# Nanobody variants against BML-1

The target is the C-type lectin BML-1 from Bungarus multicinctus.

Target sequence: YTCPIDWLPKNGLCYKVFSKHKTWFDAEKYCRKFKPGCHLASLHSNADAVEFSEYISDYLTGRGHVWIGLRDTKKKYIWEWTDRSRTDFLPWRKNQPDHFNNNEFCVEIVNFTGYLQWNDDNCAALRPFLCQCKY

Starting nanobody, numbered sequentially along the chain: EVQLVESGGGLVKPGGSLRLSCAASGFTVSTAIMAWFRQAPGKEREFVSAITKKGRTFYVDSVKGRFTISRDNAKNSLYLQMNSLRAEDTAVYYCAAIVPNPRIGDFILYWGQGTLVTVSS

Modelled complex:
């Protein structure tokens, strides 16, 4: 398979980080506009985490956490990918959701960890984001 | 066999310094992402610092400017220089590595056993 120019090929998919800042929902909508089968990215292995951390670190000149496609759709601590893939990977013992704010239901890759750790955050926060597409 | 062995923990007064070491075996540190985590009593293990394969470094805000991560490829070791230590830095510090495993086409996360740092008057 072949990815568009400037998209990162991995796992039979194509990935691109966007430095433009969007809410989680607007980021997912933006990814979906490229074609059917595009979403905010899902991650399923340490190899994904490592390669994307290096890619994002090299690409983003501004700082910011990066939206990925994981969220708690029903506010019941059941985390689901927008591409409906299995939730089978949690990098380095994920912290629990923040119960005090009760509005942190979307997941970001945390910039000050070298994009190696995830955090749940308010879905309305404006962040760069990582898309994946099936070509 | 991959192993990570931390050393250099101890008791130190506020404002003091310690240097933690992590000796790695079974892989070359330059091929891995290396990190320090810490776990205070009753708390979850938290990220402290990381160094990537290319040598880029990252720090949690609470230690930025006080802690320095480094590696020595010749000694196959990772270090954490901790200056201006505070009581809140008291924790067990863990060395961690995400190491390539060509047989499975993936990376494997390894942890050390930890070294205790106590900052107390």
């Amino acid at each position: 398979y072949t990815c568009p120019i400037d998209w990162l090929p991995k796992n039979g998919l194509c990935y691109k980080v966007f430095s433009k800042h969007k809410t989680w929902f607007d980021a997912e909508k933006y990814c979906r506009k490229f074609k059917p089968g595009c979403h905010l990215a899902s991650l399923h292995s340490n190899a994904d985490a490592v390669e994307f951390s290096e890619y994002i670190s090299d690409y983003l000149t501004g700082r910011g956490h990066v939206w990925i496609g994981l969220r708690d759709t029903k506010k019941k601590y059941i985390w689901e990918w927008t591409d409906r893939s299995r939730t089978d990977f949690l990098p380095w013992r994920k912290n629990q959701p923040d119960h005090f704010n009760n509005n942190e239901f979307c997941v970001e890759i945390v910039n000050f960890t070298g994009y190696l750790q995830w955090n749940d955050d308010n879905c309305a926060a404006l962040r760069p984001f990582l898309c994946q597409c099936k070509y | 066999e991959v192993q990570l062995v931390e050393s250099g923990g101890g008791l130190v007064k506020p404002g003091g310094s310690l240097r933690l070491s992590c000796a790695a075996s079974g892989f070359t540190v330059s091929t891995a992402i290396m990190a320090w985590f810490r776990q205070a009593p009753g708390k979850e293990r938290e990220f402290v610092s990381a160094i990537t394969k290319k040598g880029r470094t990252f720090y949690v805000d609470s230690v930025k400017g006080r802690f320095t991560i480094s590696r020595d490829n010749a000694k196959n070791s990772l270090y954490l220089q901790m200056n201006s230590l505070r009581a809140e830095d008291t924790a067990v510090y863990y060395c961690a590595a995400i190491v390539p495993n060509p047989r499975i086409g993936d990376f494997i996360l390894y942890w050390g056993q930890g070294t205790l740092v106590t900052v107390s008057s």

All structures and binding outcomes here are computer predictions, not measurements.

## Round 1: Arg56 to Tyr

In this model, mutating Arg56 to Tyr appears to leave the binder worse at binding the target. In CDR2, the arginine rests against target Ser57, hydrogen-bonds to its backbone and forms a salt bridge with target Asp58. The variant has no reliable pose, but losing that charge pair is a plausible cost. The starting design remains the current lead.

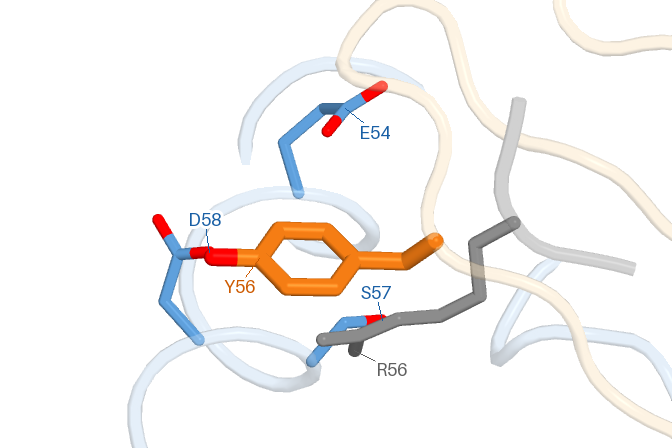
Arg56 to Tyr, with the old side chain in gray, the new one in orange and target Glu54, Ser57 and Asp58 in blue. In every panel, a dashed line is a polar contact in that particular model; the discussion ignores those that don't recur across predictions.

## Round 2: Lys53 to Met

With Lys53 mutated to Met in CDR2, the predicted interaction is essentially undisturbed. The lysine forms a salt bridge with target Glu54, whereas methionine only grazes target Val50 and Glu54. The bridge therefore seems dispensable, but the mutation brings no gain and is not kept.

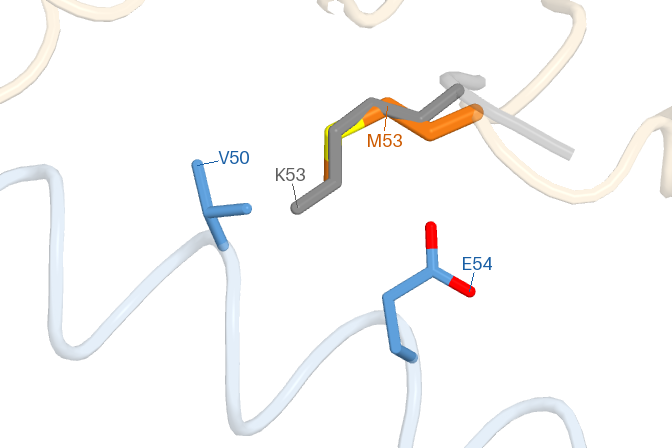
Lys53 to Met beside target Val50 and Glu54.

## Round 3: Lys53 to His

Lys53 to His, within the binding region, is predicted to disfavor binding. The variant cannot be placed with confidence. Since methionine gives up the same bridge to target Glu54 at no evident cost, histidine's shorter reach or rigid ring may be the problem. The current lead keeps Lys53.

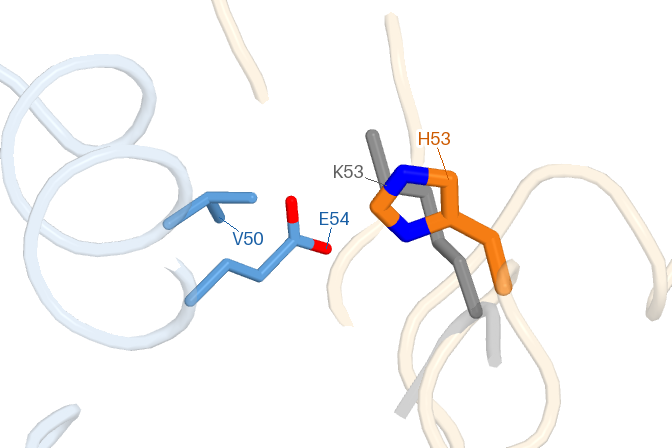
Lys53 to His beside target Val50 and Glu54.

## Round 4: Asp106 to Met

Asp106 to Met is expected to make the nanobody a far looser binder than the current lead. This CDR3 aspartate hydrogen-bonds to the backbone of target Ala47, in a helix. Methionine is a poor acceptor and probably cannot supply that anchor, although its pose is uncertain. Asp106 stays.

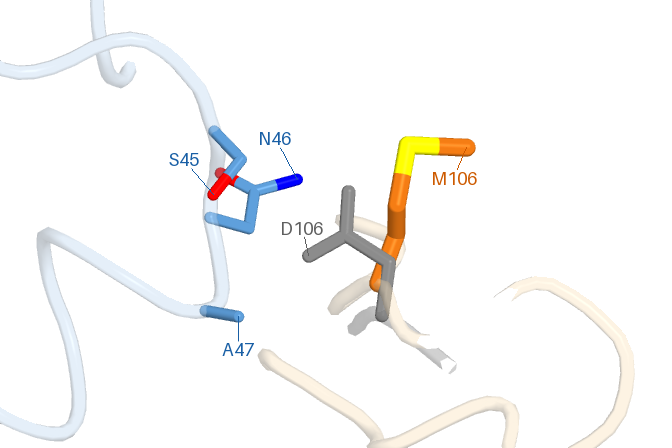
Asp106 to Met, overlaid on the earlier design's pose, near target Ser45, Asn46 and Ala47.

## Round 5: Phe58 to Met and Asp106 to Glu

In this model, Phe58 to Met together with Asp106 to Glu appears to leave the binder much worse at binding. Phe58, in CDR2, lies against target Thr113 and Gly114, while binder Asp106 holds the backbone of target Ala47.

Methionine removes a flat ring, and glutamate keeps the charge but carries it farther out. With no dependable structure for the pair, either could be responsible, and both are dropped.

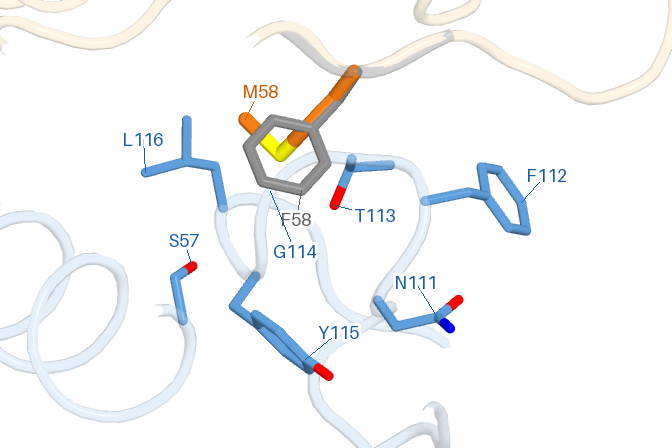
Phe58 to Met, overlaid on the earlier design's pose, near target Ser57 and the loop from Asn111 to Leu116.

## Round 6: Phe58 to Trp

Due to the mutation of Phe58 to Trp, the modelled interaction is severely undermined. Tryptophan is still aromatic, but its larger ring system may not fit where phenylalanine meets target Thr113 and Gly114. No trustworthy pose is available to confirm this, and the current lead stands.

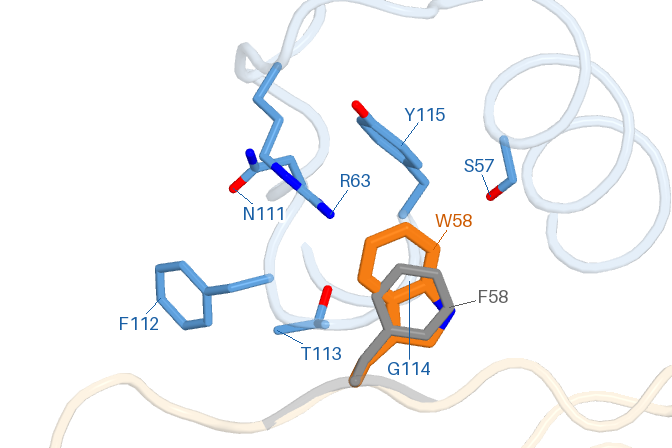
Phe58 to Trp, overlaid on the earlier design's pose, near target Arg63, Thr113, Gly114 and Tyr115.

## Round 7: Phe58 to Asn

Phe58 to Asn is predicted to strongly disfavor binding. Small, polar asparagine probably cannot cover target Thr113 and Gly114 as a phenyl ring does, though its placement is unresolved. Taken with the tryptophan result, this suggests a site that needs a nonpolar group of a particular size. Phe58 is retained.

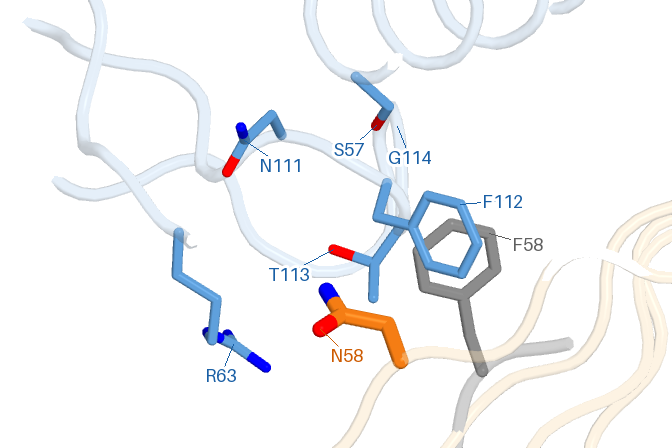
Phe58 to Asn near target Ser57, Arg63, Thr113 and Gly114.

## Round 8: Lys54 to Asn

Lys54 to Asn in CDR2 gives a looser predicted binder than the current lead. The lysine forms a salt bridge with target Asp58, which a short, neutral amide cannot reproduce. That is the likely cost, although the variant has no clear binding geometry. The mutation is set aside.

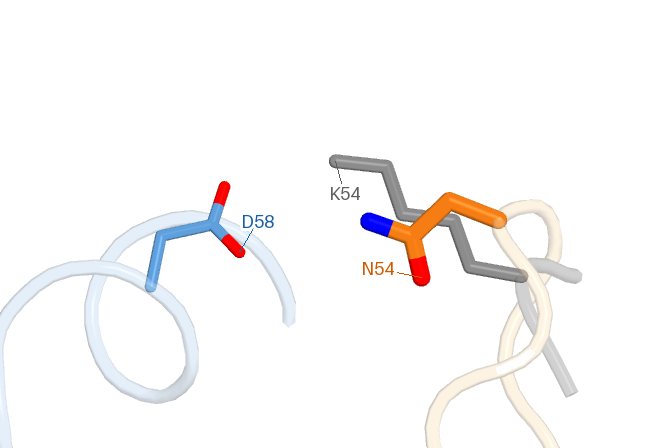
Lys54 to Asn beside target Asp58.

## Round 9: Lys53 to Asn

In this model, Lys53 to Asn appears to leave the binder worse at engaging the target. Asparagine cannot keep the salt bridge to target Glu54, and no convincing pose emerges. Because methionine is tolerated while histidine and asparagine are not, length and flexibility may matter more here than charge. The starting design is still the current lead.

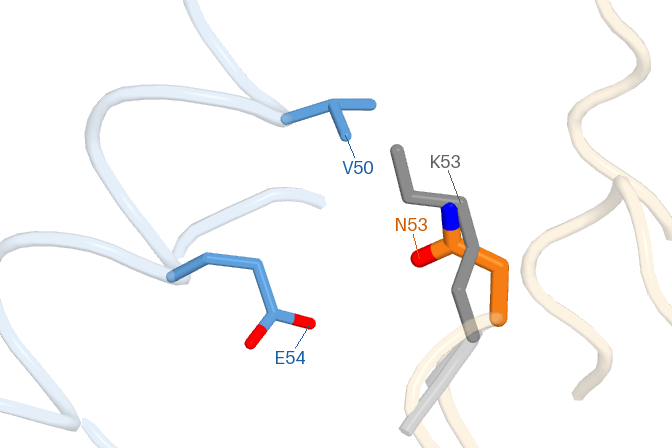
Lys53 to Asn beside target Val50 and Glu54.

## Round 10: Ile98 to Tyr

Due to the mutation of Ile98 to Tyr in CDR3, the predicted interaction is greatly reinforced. Isoleucine touches target Val50 and Trp92. Tyrosine keeps Val50 and exchanges Trp92 for target Asn46 and Leu116, so its longer, polar-tipped side chain may better suit this partly polar, partly hydrophobic surface.

Elsewhere, the binder's framework Glu44 gains a hydrogen bond to the backbone of target Asn95, and its Glu46 settles against target Lys94 in a salt bridge. Binder Lys53 loses its bridge to target Glu54. These scattered changes suggest that the whole nanobody sits a little differently. The Tyr98 variant becomes the current lead.

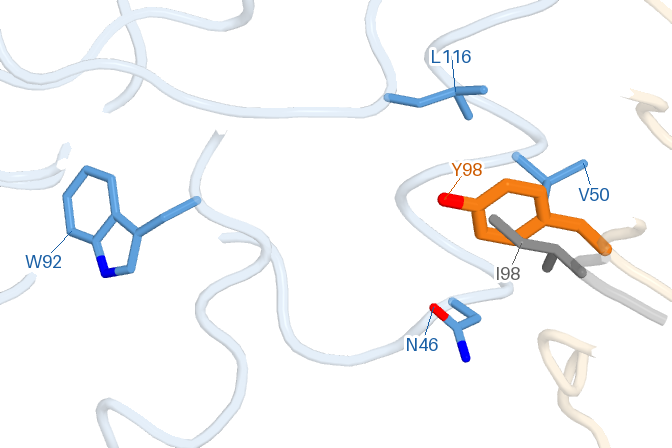
Ile98 to Tyr among target Asn46, Val50, Trp92 and Leu116.

## Round 11: Phe107 to Trp

Phe107 to Trp, within the binder's CDR3, is computed to disfavor binding. Both residues lie against target Asn46, Ala47 and Val50 and hydrogen-bond to Asn46 through their own backbone, so the local contacts do not explain the drop. Binder Phe58 does lose a contact that the current lead makes with target Gly62, perhaps because the bulkier ring nudges the nanobody. The mutation is not kept.

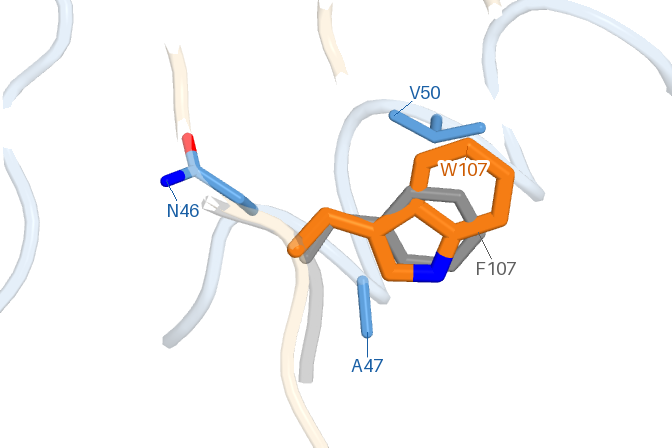
Phe107 to Trp against target Asn46, Ala47 and Val50.

## Round 12: Gly105 to Phe and Phe107 to Trp

Gly105 to Phe combined with Phe107 to Trp is expected to make a looser binder than the current lead. CDR3 position 105 only skims target Ala47 with either residue, so the added ring finds little to hold. Trp107 again preserves the local contacts, and binder Phe58 again parts from target Gly62. The outcome resembles that of Trp107 alone, and neither mutation is carried forward.

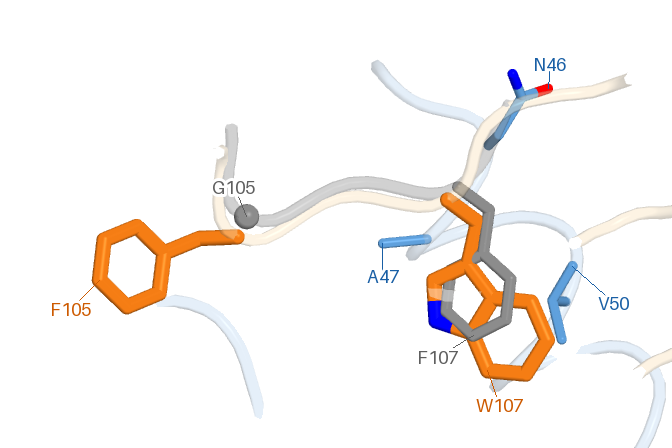
Gly105 to Phe and Phe107 to Trp near target Asn46, Ala47 and Val50.

## Round 13: Tyr59 to His

In this model, Tyr59 to His appears to leave the binder no better or worse at binding. Either ring at this CDR2 position makes only glancing contact with target Phe112, which probably explains the tolerance. The current lead keeps Tyr59.

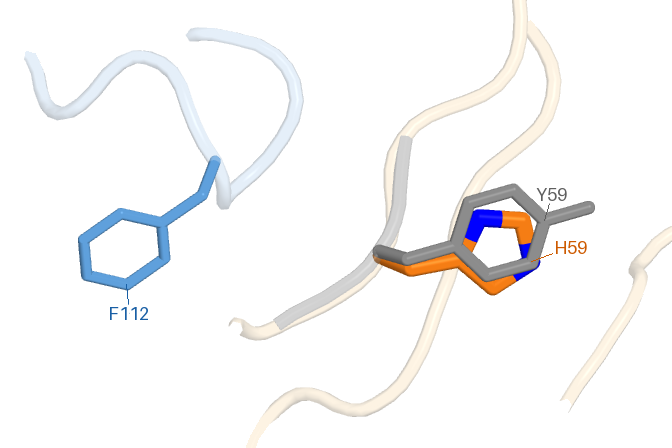
Tyr59 to His beside target Phe112.

## Round 14: Ile33 to Met and Asp106 to Asn

Due to Ile33 to Met and Asp106 to Asn together, the computed interaction is badly undermined. In the current lead, Ile33 of CDR1 nestles against target Val50 and Leu116, and binder Asp106 hydrogen-bonds to the backbone of target Asn46 and Ala47.

The variant cannot be positioned reliably. A carboxylate suits the backbone amides at the start of a helix, and every variant lacking Asp106 fares far worse, so suspicion falls on asparagine, though this round does not isolate it. The pair is dropped.

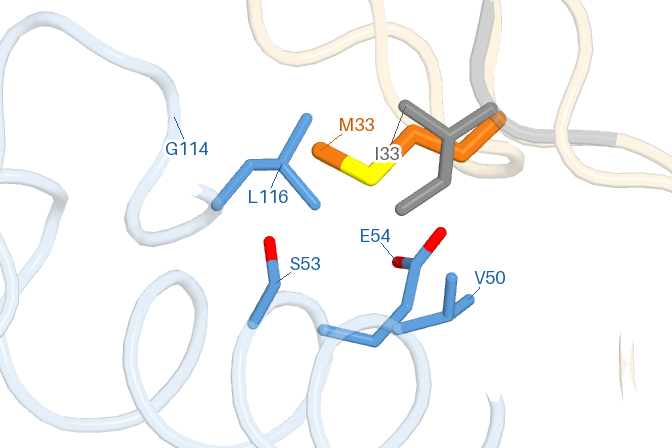
Ile33 to Met among target Val50, Ser53, Glu54, Gly114 and Leu116.

## Round 15: Arg56 to Tyr

Arg56 to Tyr, now in the binder carrying Tyr98, is predicted to strongly favor binding. Here the arginine touches target Ser57 and hydrogen-bonds to its backbone. Tyrosine lies across target Ser57 and Asp58 and hydrogen-bonds to Asp58. Binder Thr52 also gains a hydrogen bond to target Glu54, while binder Phe58 loses contact with target Ser57 and Gly62.

The same mutation is unfavorable in round 1, where arginine has a salt bridge with target Asp58. That bridge is already absent in the Tyr98 design, so there may be less to lose. The variant with Tyr56 and Tyr98 becomes the current lead.

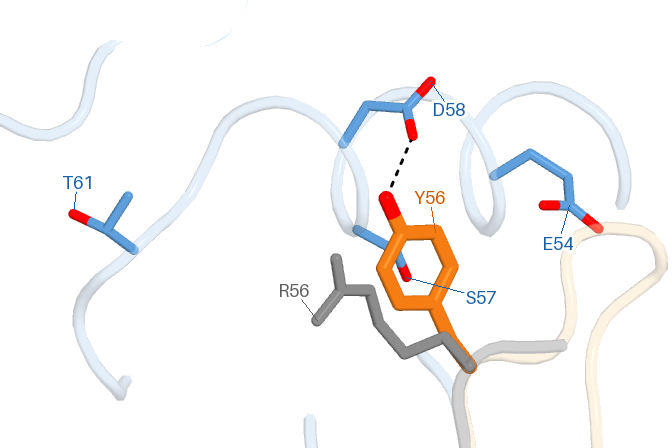
Arg56 to Tyr near target Glu54, Ser57, Asp58 and Thr61.

## Round 16: Ile33 to Met and Phe107 to Tyr

Ile33 to Met with Phe107 to Tyr is expected to make a tighter binder than the current lead. Flexible methionine keeps isoleucine's contacts with target Val50 and Leu116 and extends to target Ser53 and Gly114. Tyrosine preserves phenylalanine's contacts and reaches target Glu51 with a hydrogen bond, a natural role for its hydroxyl. Binder Glu44 also comes to rest against target Lys94.

Either mutation could account for the gain, as neither is tested alone. Both are carried forward.

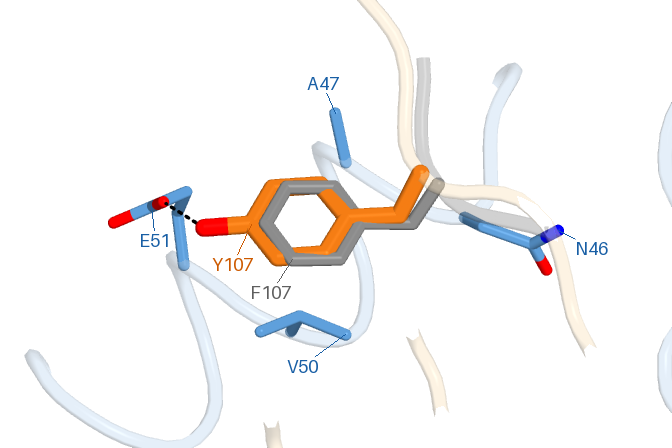
Phe107 to Tyr against target Asn46, Ala47, Val50 and Glu51.

## The resulting design and the target's preferences

The best design of the series carries Met33, Tyr56, Tyr98 and Tyr107. Its predicted binding is far better than that of the start, and its interface is modelled with confidence.

Final sequence: EVQLVESGGGLVKPGGSLRLSCAASGFTVSTAMMAWFRQAPGKEREFVSAITKKGYTFYVDSVKGRFTISRDNAKNSLYLQMNSLRAEDTAVYYCAAYVPNPRIGDYILYWGQGTLVTVSS

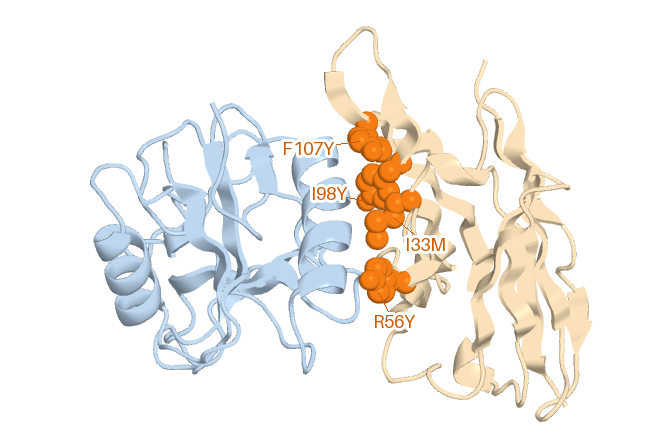
The whole final complex, with the target in pale blue, the binder in pale orange and side chains that differ from the start as orange spheres.

The predictions favor a binder that surrounds target Val50 with hydrophobic and aromatic side chains: tyrosine at 98, supported by methionine at 33 together with tyrosine at 107. They also favor aspartate at binder position 106 for the backbone of target Ala47, and phenylalanine at 58 for the target loop around Gly114.

At target Asp58, the preferred partners are lysine at 54 and, with Tyr98 present, tyrosine at 56. Binder position 53 seems to want a long, flexible side chain, and its lysine pairs with target Glu51 in the final model. The binder's framework adds Phe47 and Val60 against target Phe112, and Glu44 and Glu46 beside target Lys94, though none of these is tested by mutation.

The predictions argue against replacing the binder's Asp106 or Phe58, and against tryptophan at 107, asparagine at 54, and histidine or asparagine at 53.